Mutating a nanobody against a TriTu family immunity protein

The nanobody covered a patch of strands, neighboring loops and one side of a helix on a TriTu family immunity protein from Clostridium beijerinckii. This surface mixed exposed hydrophobic side chains with several acidic ones and an arginine.

Target sequence: MHNIFRNWIKEKRNELLKLGVIVEICDFSNEKYKESPDPAQRIYLDTDFYTASICVWESGQMDVQIINISTGEQILYDYKDNLGKDIDFNIILKPYIDKIVEYPKEYKKKF

Starting nanobody: DVQLQASGGGSVQAGGSLRLSCVASQNISSFASMGWYRQVPGSQRERVALIYDDTLLYAGSVEGRFTISRDNAKNSIYLQMNNLKPEDSAVYYCRARKGGLYWGQGTQVTVSS

A model of the two together, with the target as the first chain:
């Protein structure tokens, strides 16, 4: 599961960059969990206004945290116990990517 | 922990130039990204310029006027700001990504019309 996520994010980096999303693929999460019974891959996604942390475990668990970089406020935390078997990260992660590329409400006070 | 020290801010007339510097406490070649954000009091902090791998990213409002550069030997990045406008007035923050997200203390830039 986590290796599929790593390969997916590597293929998506250029597309995400066109949306203003920059990616760090955490090598330290692999080193820390090499001997773990449930290995994981963590990434960070940074935009103009937000940072997201996304972690996917081999077991099919996932967590997502989104933080406003100006205030430090956590605007979203989601946890999924099991992603299932027919995994498409384009679908699973779309709501989170859509959220971090938006402007904050206080920035868009009037349209 | 990464420590970042920004400097080079000041007051300048519109059309003028300033150069910001940011020195890191660690080897910056190991960072996933490093660059500059700015904030006007009461507003959201916004990305100005960033080095991400071999790519340089600029906000549209500064493209063609600002240049980000890197000197790995000095563990430093720079922001050359040319043709400054009053709307460029802000506190400028250096930022680095290495697992965690690290910020410098900021340096004030004031552009008079």
């Amino acid at each position: 599961m986590h290796n599929i996520f790593r390969n997916w994010i590597k293929e998506k980096r250029n597309e995400l960059l066109k949306l203003g999303v920059i990616v760090e693929i955490c090598d330290f999460s692999n080193e820390k969990y090499k001997e773990s019974p449930d290995p994981a891959q963590r990434i960070y996604l940074d935009t103009d206004f937000y940072t997201a942390s996304i972690c996917v475990w081999e077991s099919g668990q996932m967590d997502v945290q989104i933080i406003n970089i100006s205030t430090g406020e956590q605007i979203l935390y989601d946890y999924k116990d099991n992603l299932g078997k027919d995994i498409d990260f384009n679908i699973i992660l779309k709501p989170y990517i859509d959220k971090i590329v938006e402007y904050p409400k206080e920035y868009k006070k009037k349209f | 922990d990464v420590q970042l020290q920004a400097s080079g801010g000041g007051s300048v007339q519109a059309g003028g130039s300033l150069r910001l510097s940011c020195v890191a406490s660690q080897n910056i070649s190991s960072f996933a990204s490093m660059g500059w954000y700015r904030q006007v009091p009461g507003s959201q902090r916004e990305r100005v310029a960033l080095i991400y791998d071999d790519t340089l990213l600029y906000a549209g409002s500064v493209e063609g006027r600002f240049t980000i550069s890197r000197d790995n030997a000095k563990n430093s990045i720079y922001l050359q700001m040319n043709n400054l406008k009053p709307e460029d007035s802000a506190v400028y923050y250096c930022r680095a990504r290495k697992g965690g997200l690290y910020w410098g203390q900021g340096t004030q830039v004031t552009v008079s019309s």

All structures and changes in binding were computed, and none was checked by experiment. Residues are numbered sequentially along each chain, not by an antibody scheme.

1. The first candidate carried A32Y, Y52V and D53E. In the starting nanobody, Ala32 of CDR1 lay against target Glu24. In CDR2, Tyr52 contacted target Arg13, Leu17, Ile22 and Val23, hydrogen bonding to Arg13 and the Val23 backbone, while Asp53 formed a salt bridge with Arg13. The candidate was expected to be a far weaker binder than the start and had no reliable pose. Valine probably could not replace tyrosine's reach or hydroxyl, although the other mutations may have contributed.

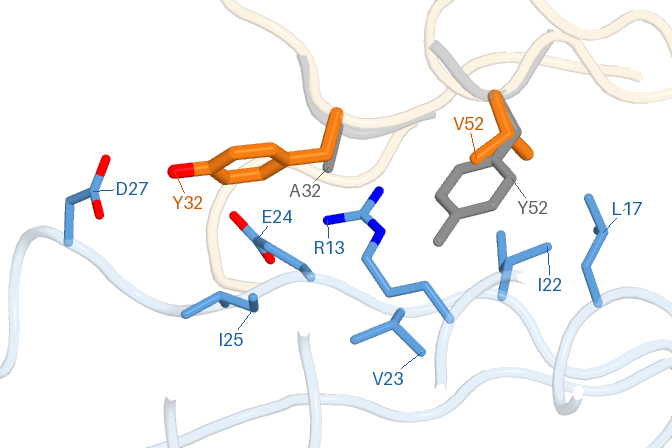
Y52V and A32Y are overlaid on the earlier pose near target Arg13, Val23 and Glu24, with old side chains gray, new ones orange and target residues blue. Only one of the repeated predictions is pictured each time, with dashes for its possible hydrogen bonds; the discussion ignores those that don't recur across predictions.

2. A32V, D53G and R95I changed the alanine beside target Glu24 and two salt-bridging residues: Asp53, paired with target Arg13, and Arg95 of CDR3, paired with target Asp46. Expected to be a stronger binder, this became the current lead. Val32 still met Glu24, while Gly53 and Ile95 made no lasting contact. Framework Tyr37 gained hydrogen bonds to the backbone of target Thr47 and Asp48, and binder Gly99 lost one to target Tyr44. A small shift in seating may have outweighed the lost salt bridges.

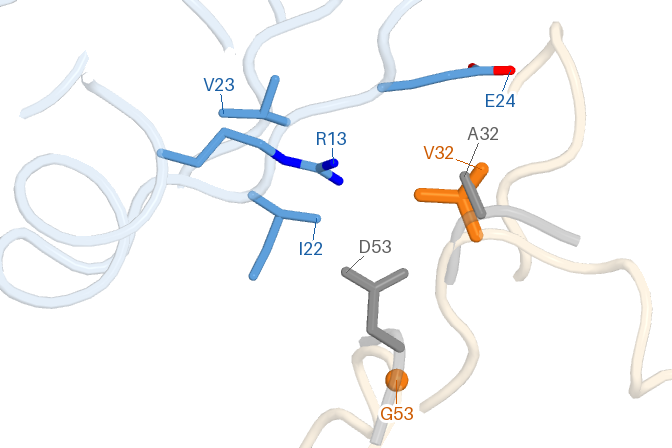
A32V and D53G are shown with target Arg13 and Glu24.

3. Y52L, T55F and R97K altered Tyr52, nearby Thr55, which grazed target Leu17, and Arg97 of CDR3. That arginine formed salt bridges with target Glu24 and Asp46, lay against Tyr44 and hydrogen bonded to Thr51. A much weaker binder than the current lead was expected. No dependable pose emerged, possibly because two polar networks were disrupted at once.

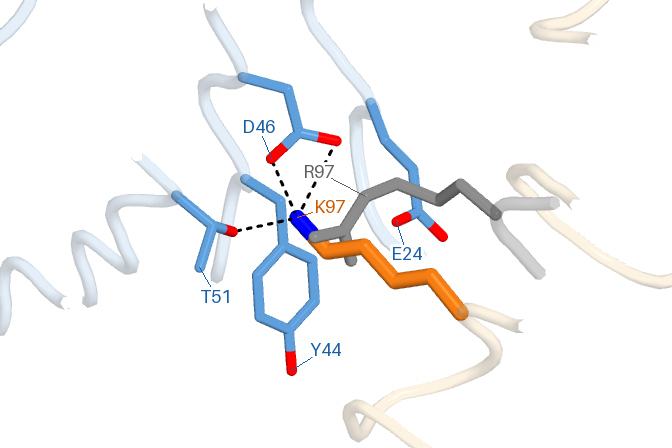
R97K is shown with target Glu24, Tyr44, Asp46 and Thr51.

4. Next came S33D, Y52F and L101F. Ser33 of CDR1 brushed target Ile22, Tyr52 bonded to target Arg13 and Val23, and Leu101 of CDR3 rested on target Thr51 and Ile69. This candidate was expected to bind far more weakly and could not be placed with confidence. Phenylalanine lacks the hydroxyl for those bonds, and an added aspartate may have suited the acidic surface poorly.

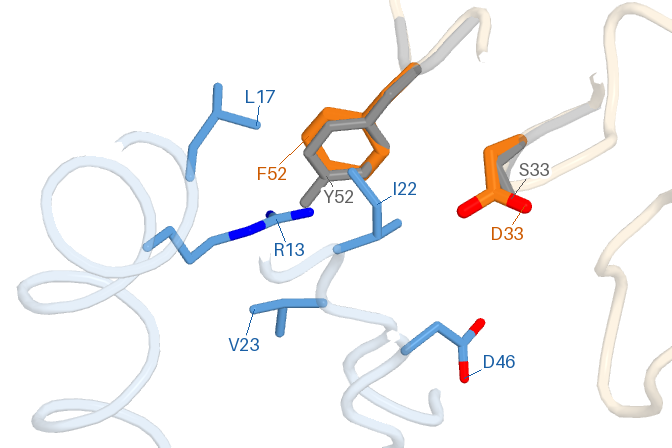
Y52F and S33D are overlaid on the earlier pose near target Arg13, Ile22, Val23 and Asp46.

5. S33N, L50T and Y52K replaced residues that all touched target Ile22, Ser33 only lightly. The expectation was a far weaker binder, with no settled pose. Exchanging leucine and an aromatic ring for more polar side chains probably stripped hydrophobic cover from Ile22.

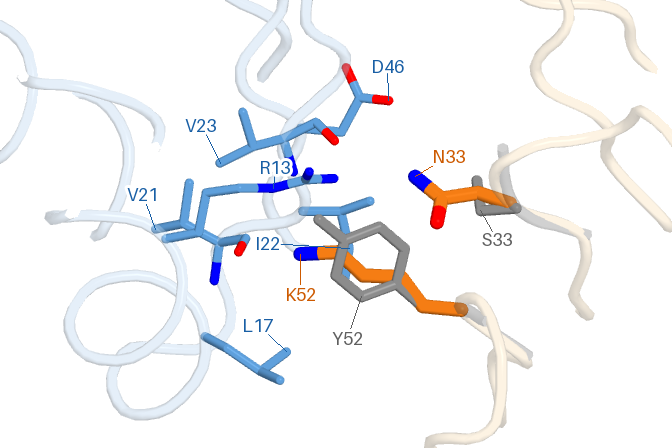
Y52K and S33N are overlaid on the earlier pose near target Arg13, Leu17 and Ile22.

6. S33A and M34I both lay in CDR1, where Ser33 grazed target Ile22 and Met34 had no persistent target contact. The candidate was expected to be a stronger binder and became the current lead. Ala33 still only grazed Ile22 and Ile34 stayed off the target, so the contacts did not explain the gain.

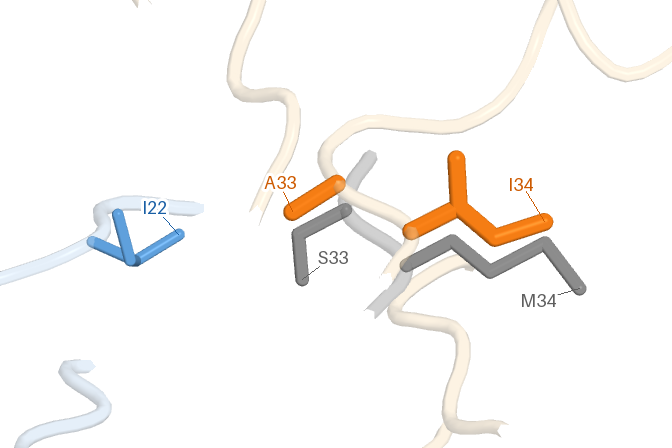
S33A and M34I are shown with target Ile22.

7. R97K and G100N changed the arginine spanning target Glu24 and Asp46 and a CDR3 glycine with no stable partner. The result was expected to be a much weaker binder. Lys97 kept the Glu24 salt bridge but merely touched Asp46, and it lost target Tyr44 and Thr51. Asn100 found no partner, and binder Leu50 lost contact with target Ile22. Lysine's single amine likely could not replace arginine's broad, flat guanidinium group, though losing glycine may also have strained the loop.

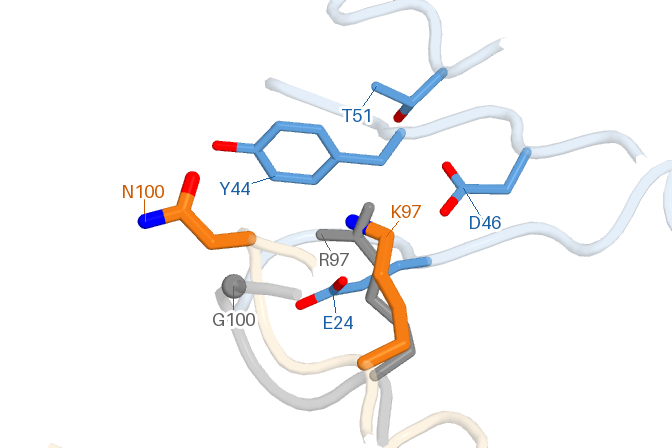
R97K and G100N are shown with target Glu24, Tyr44, Asp46 and Thr51.

8. R97L, K98M and L101Y replaced the same arginine, a lysine skimming target Glu24 and the leucine on target Ile69. A far weaker binder was expected, and its position was uncertain. Removing two positive charges plausibly left CDR3 poorly matched to the target's carboxylates.

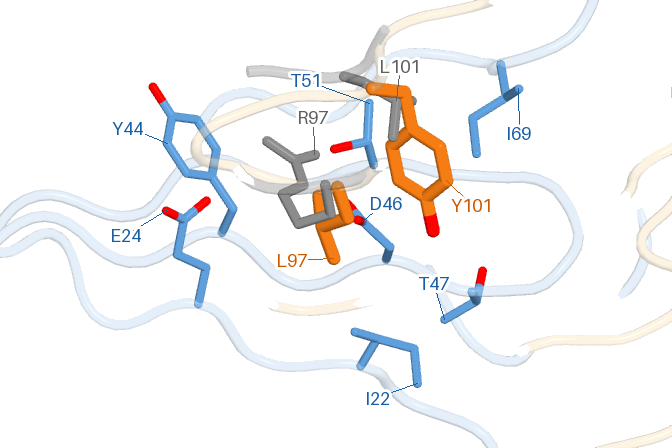
R97L and L101Y are overlaid on the earlier pose near target Glu24, Asp46 and Ile69.

9. The next candidate combined V32Y, L56T and K98R. Val32 lay against target Glu24, Lys98 brushed it, and Leu56 of CDR2 made no regular contact. This was expected to be a much weaker binder. Yet Tyr32 kept the Glu24 contact and added a hydrogen bond to the backbone of target Ile25, while the other positions behaved as before. The contacts left the loss unexplained.

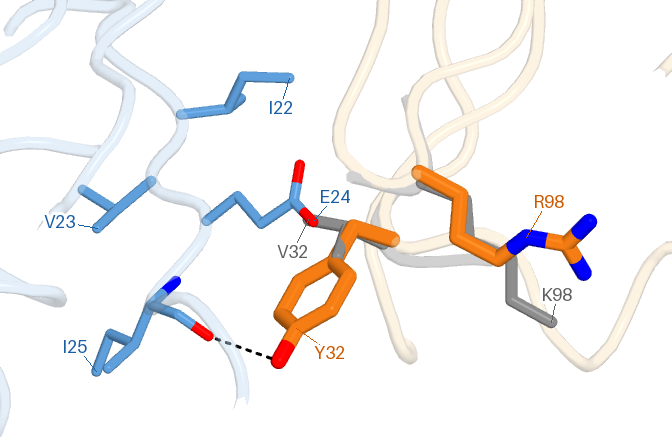
V32Y and K98R are shown with target Glu24 and Ile25.

10. Y52P, G99R and L101F changed the tyrosine on target Leu17 and Ile22, the glycine whose backbone bonded to target Glu24, and the leucine on target Ile69. Binding was expected to be far weaker, and no trustworthy pose was found. Proline may have both vacated the tyrosine's site and distorted CDR2.

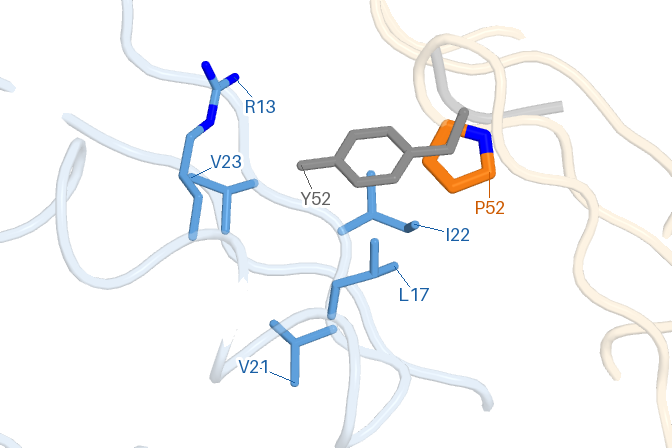
Y52P is overlaid on the earlier pose near target Leu17, Ile22 and Val23.

11. G99P and L101W were confined to CDR3, at its contacts with target Glu24 and Ile69. The pair was expected to make a far weaker binder, with no clear placement. Proline has no backbone NH to donate to Glu24, and tryptophan may have been too bulky, but their effects were not separated.

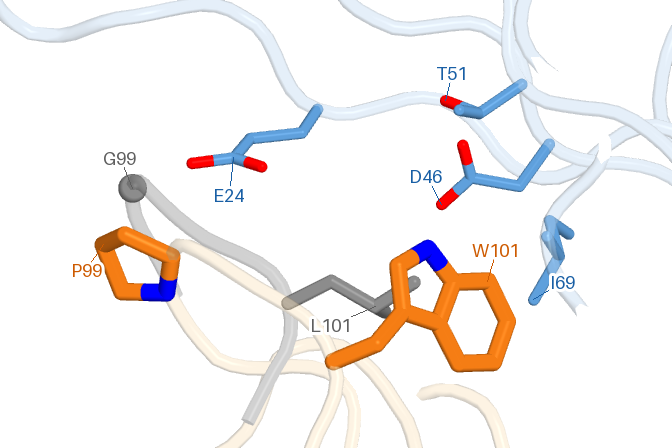
L101W and G99P are shown with target Glu24 and Ile69.

12. Y52F, G99I and L101R altered residues that met the target's Val23 backbone, Glu24 and Ile69, respectively. Here too a much weaker binder was expected, without a reliable pose. The missing hydroxyl, a crowded glycine site and a charge beside Ile69 were all plausible causes.

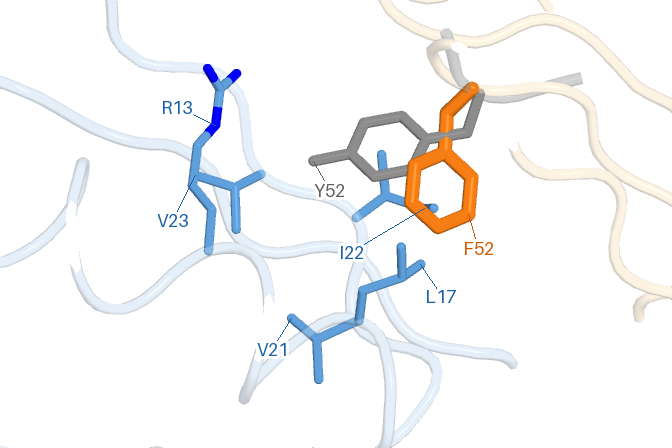
Y52F is overlaid on the earlier pose near target Arg13, Leu17 and Val23.

13. T55N and L57F changed two CDR2 residues resting on target Leu17. The candidate was expected to be a weaker binder than the current lead. Asn55 only skimmed Leu17, whereas Phe57 contacted both Leu17 and target Ile22. The ring's added contact may not have repaid looser packing at position 55.

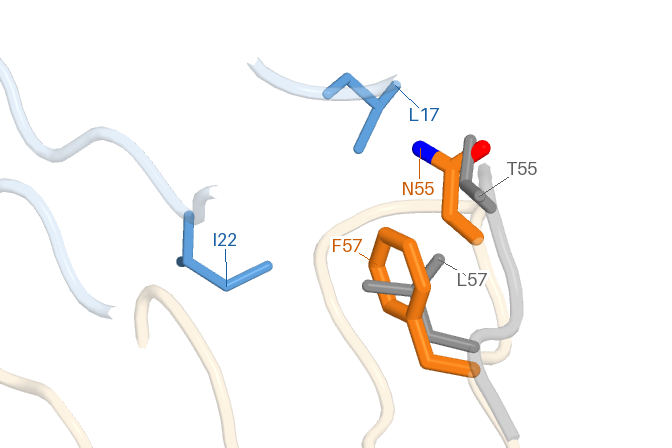
L57F and T55N are shown with target Leu17 and Ile22.

14. V32A, A33S and G53D restored starting residues where Val32 met target Glu24, Ala33 grazed target Ile22 and Gly53 had no partner. A weaker binder was expected. Asp53 nevertheless regained its salt bridge with target Arg13, Ala32 still met Glu24, and binder Tyr52 gained packing against target Val23. The more hydrophobic CDR1 pair or the flexible glycine apparently mattered more than these gains.

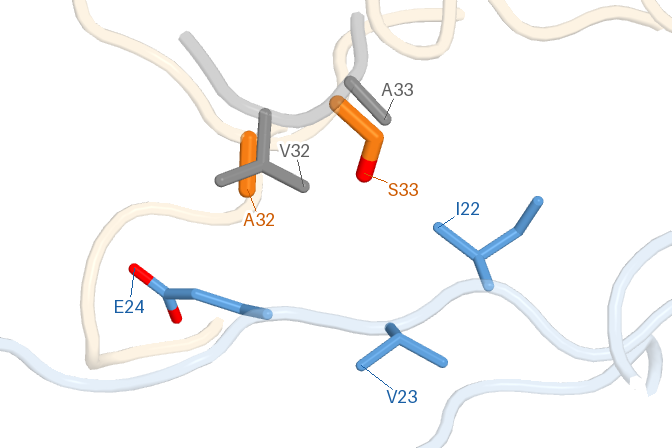
V32A and A33S are shown with target Ile22 and Glu24.

15. F31L, T55D and L101I involved all three CDRs. Phe31 had no sustained target contact, Thr55 lay on target Leu17, and Leu101 on target Ile69. This candidate was expected to be a stronger binder and took over as the current lead. Asp55 kept the Leu17 contact and formed a salt bridge with target Arg13. Leu31 remained off the target, and Ile101 just brushed target Asp46 and Ile69. The new charge pair was the likeliest contributor, though it was not tested alone.

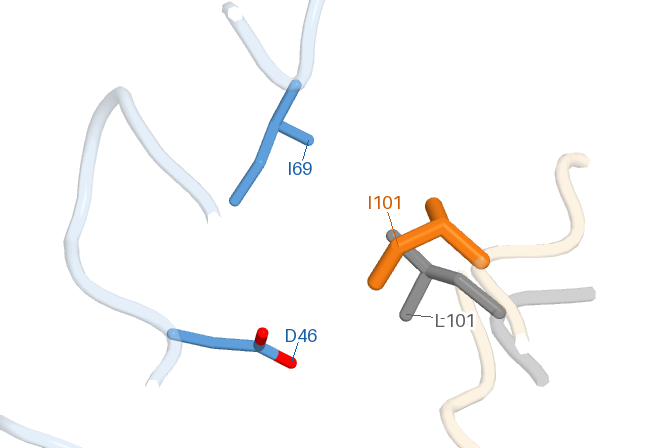
L101I is shown with target Asp46 and Ile69.

16. Y52I and L57S replaced two residues covering target Leu17 and Ile22, with Tyr52 also bonding to target Arg13 and Val23. The candidate was expected to be a far weaker binder and had no convincing pose. The smaller side chains probably gave up both hydrophobic cover and hydrogen bonds.

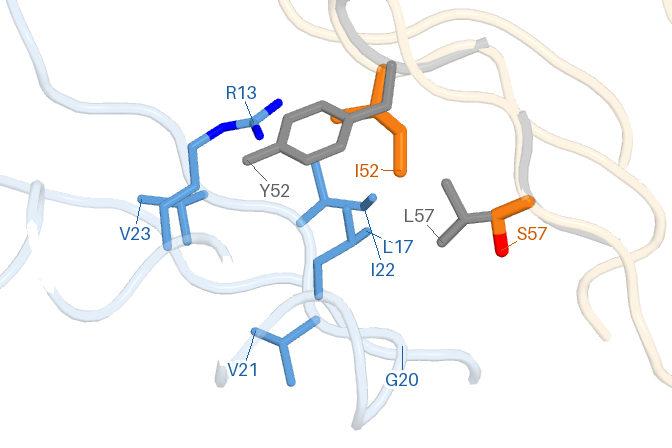
Y52I and L57S are overlaid on the earlier pose near target Arg13, Leu17 and Ile22.

Candidate 15 was the best design and was expected to be a far stronger binder than the start, with a confidently modelled interface. It carried F31L, A32V, S33A, M34I, D53G, T55D, R95I and L101I.

Final nanobody: DVQLQASGGGSVQAGGSLRLSCVASQNISSLVAIGWYRQVPGSQRERVALIYGDDLLYAGSVEGRFTISRDNAKNSIYLQMNNLKPEDSAVYYCIARKGGIYWGQGTQVTVSS

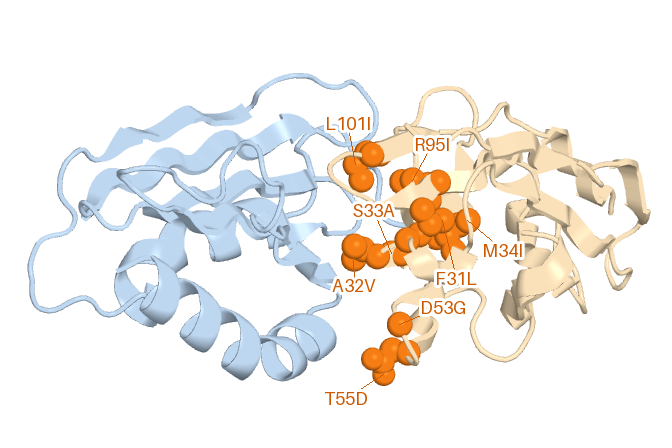
The final complex is shown with the target pale blue, the binder pale orange and side chains that differ from the start as orange spheres.

Overall, the predictions favored a CDR2 that covered target Leu17 and Ile22 with Leu50, Tyr52 and Leu57, with the tyrosine hydrogen bonding to the target's Val23 backbone and Asp55 pairing with target Arg13. In CDR3 they favored Arg97 between target Glu24 and Asp46, and Gly99 offering its backbone to Glu24. Modest aliphatic side chains suited binder positions 32, 33 and 101. The unmutated framework completed the interface, with Tyr37 and Arg47 at target Asp48 and Trp103 on target Ile69.

The predictions disfavored every candidate that replaced Tyr52, Arg97 or Gly99, or put an aromatic residue at 32 or 101, although these mutations always came with others. Salt bridges from binder positions 53 and 95 appeared dispensable, so where a charge sat seemed to matter more than how many charge pairs formed.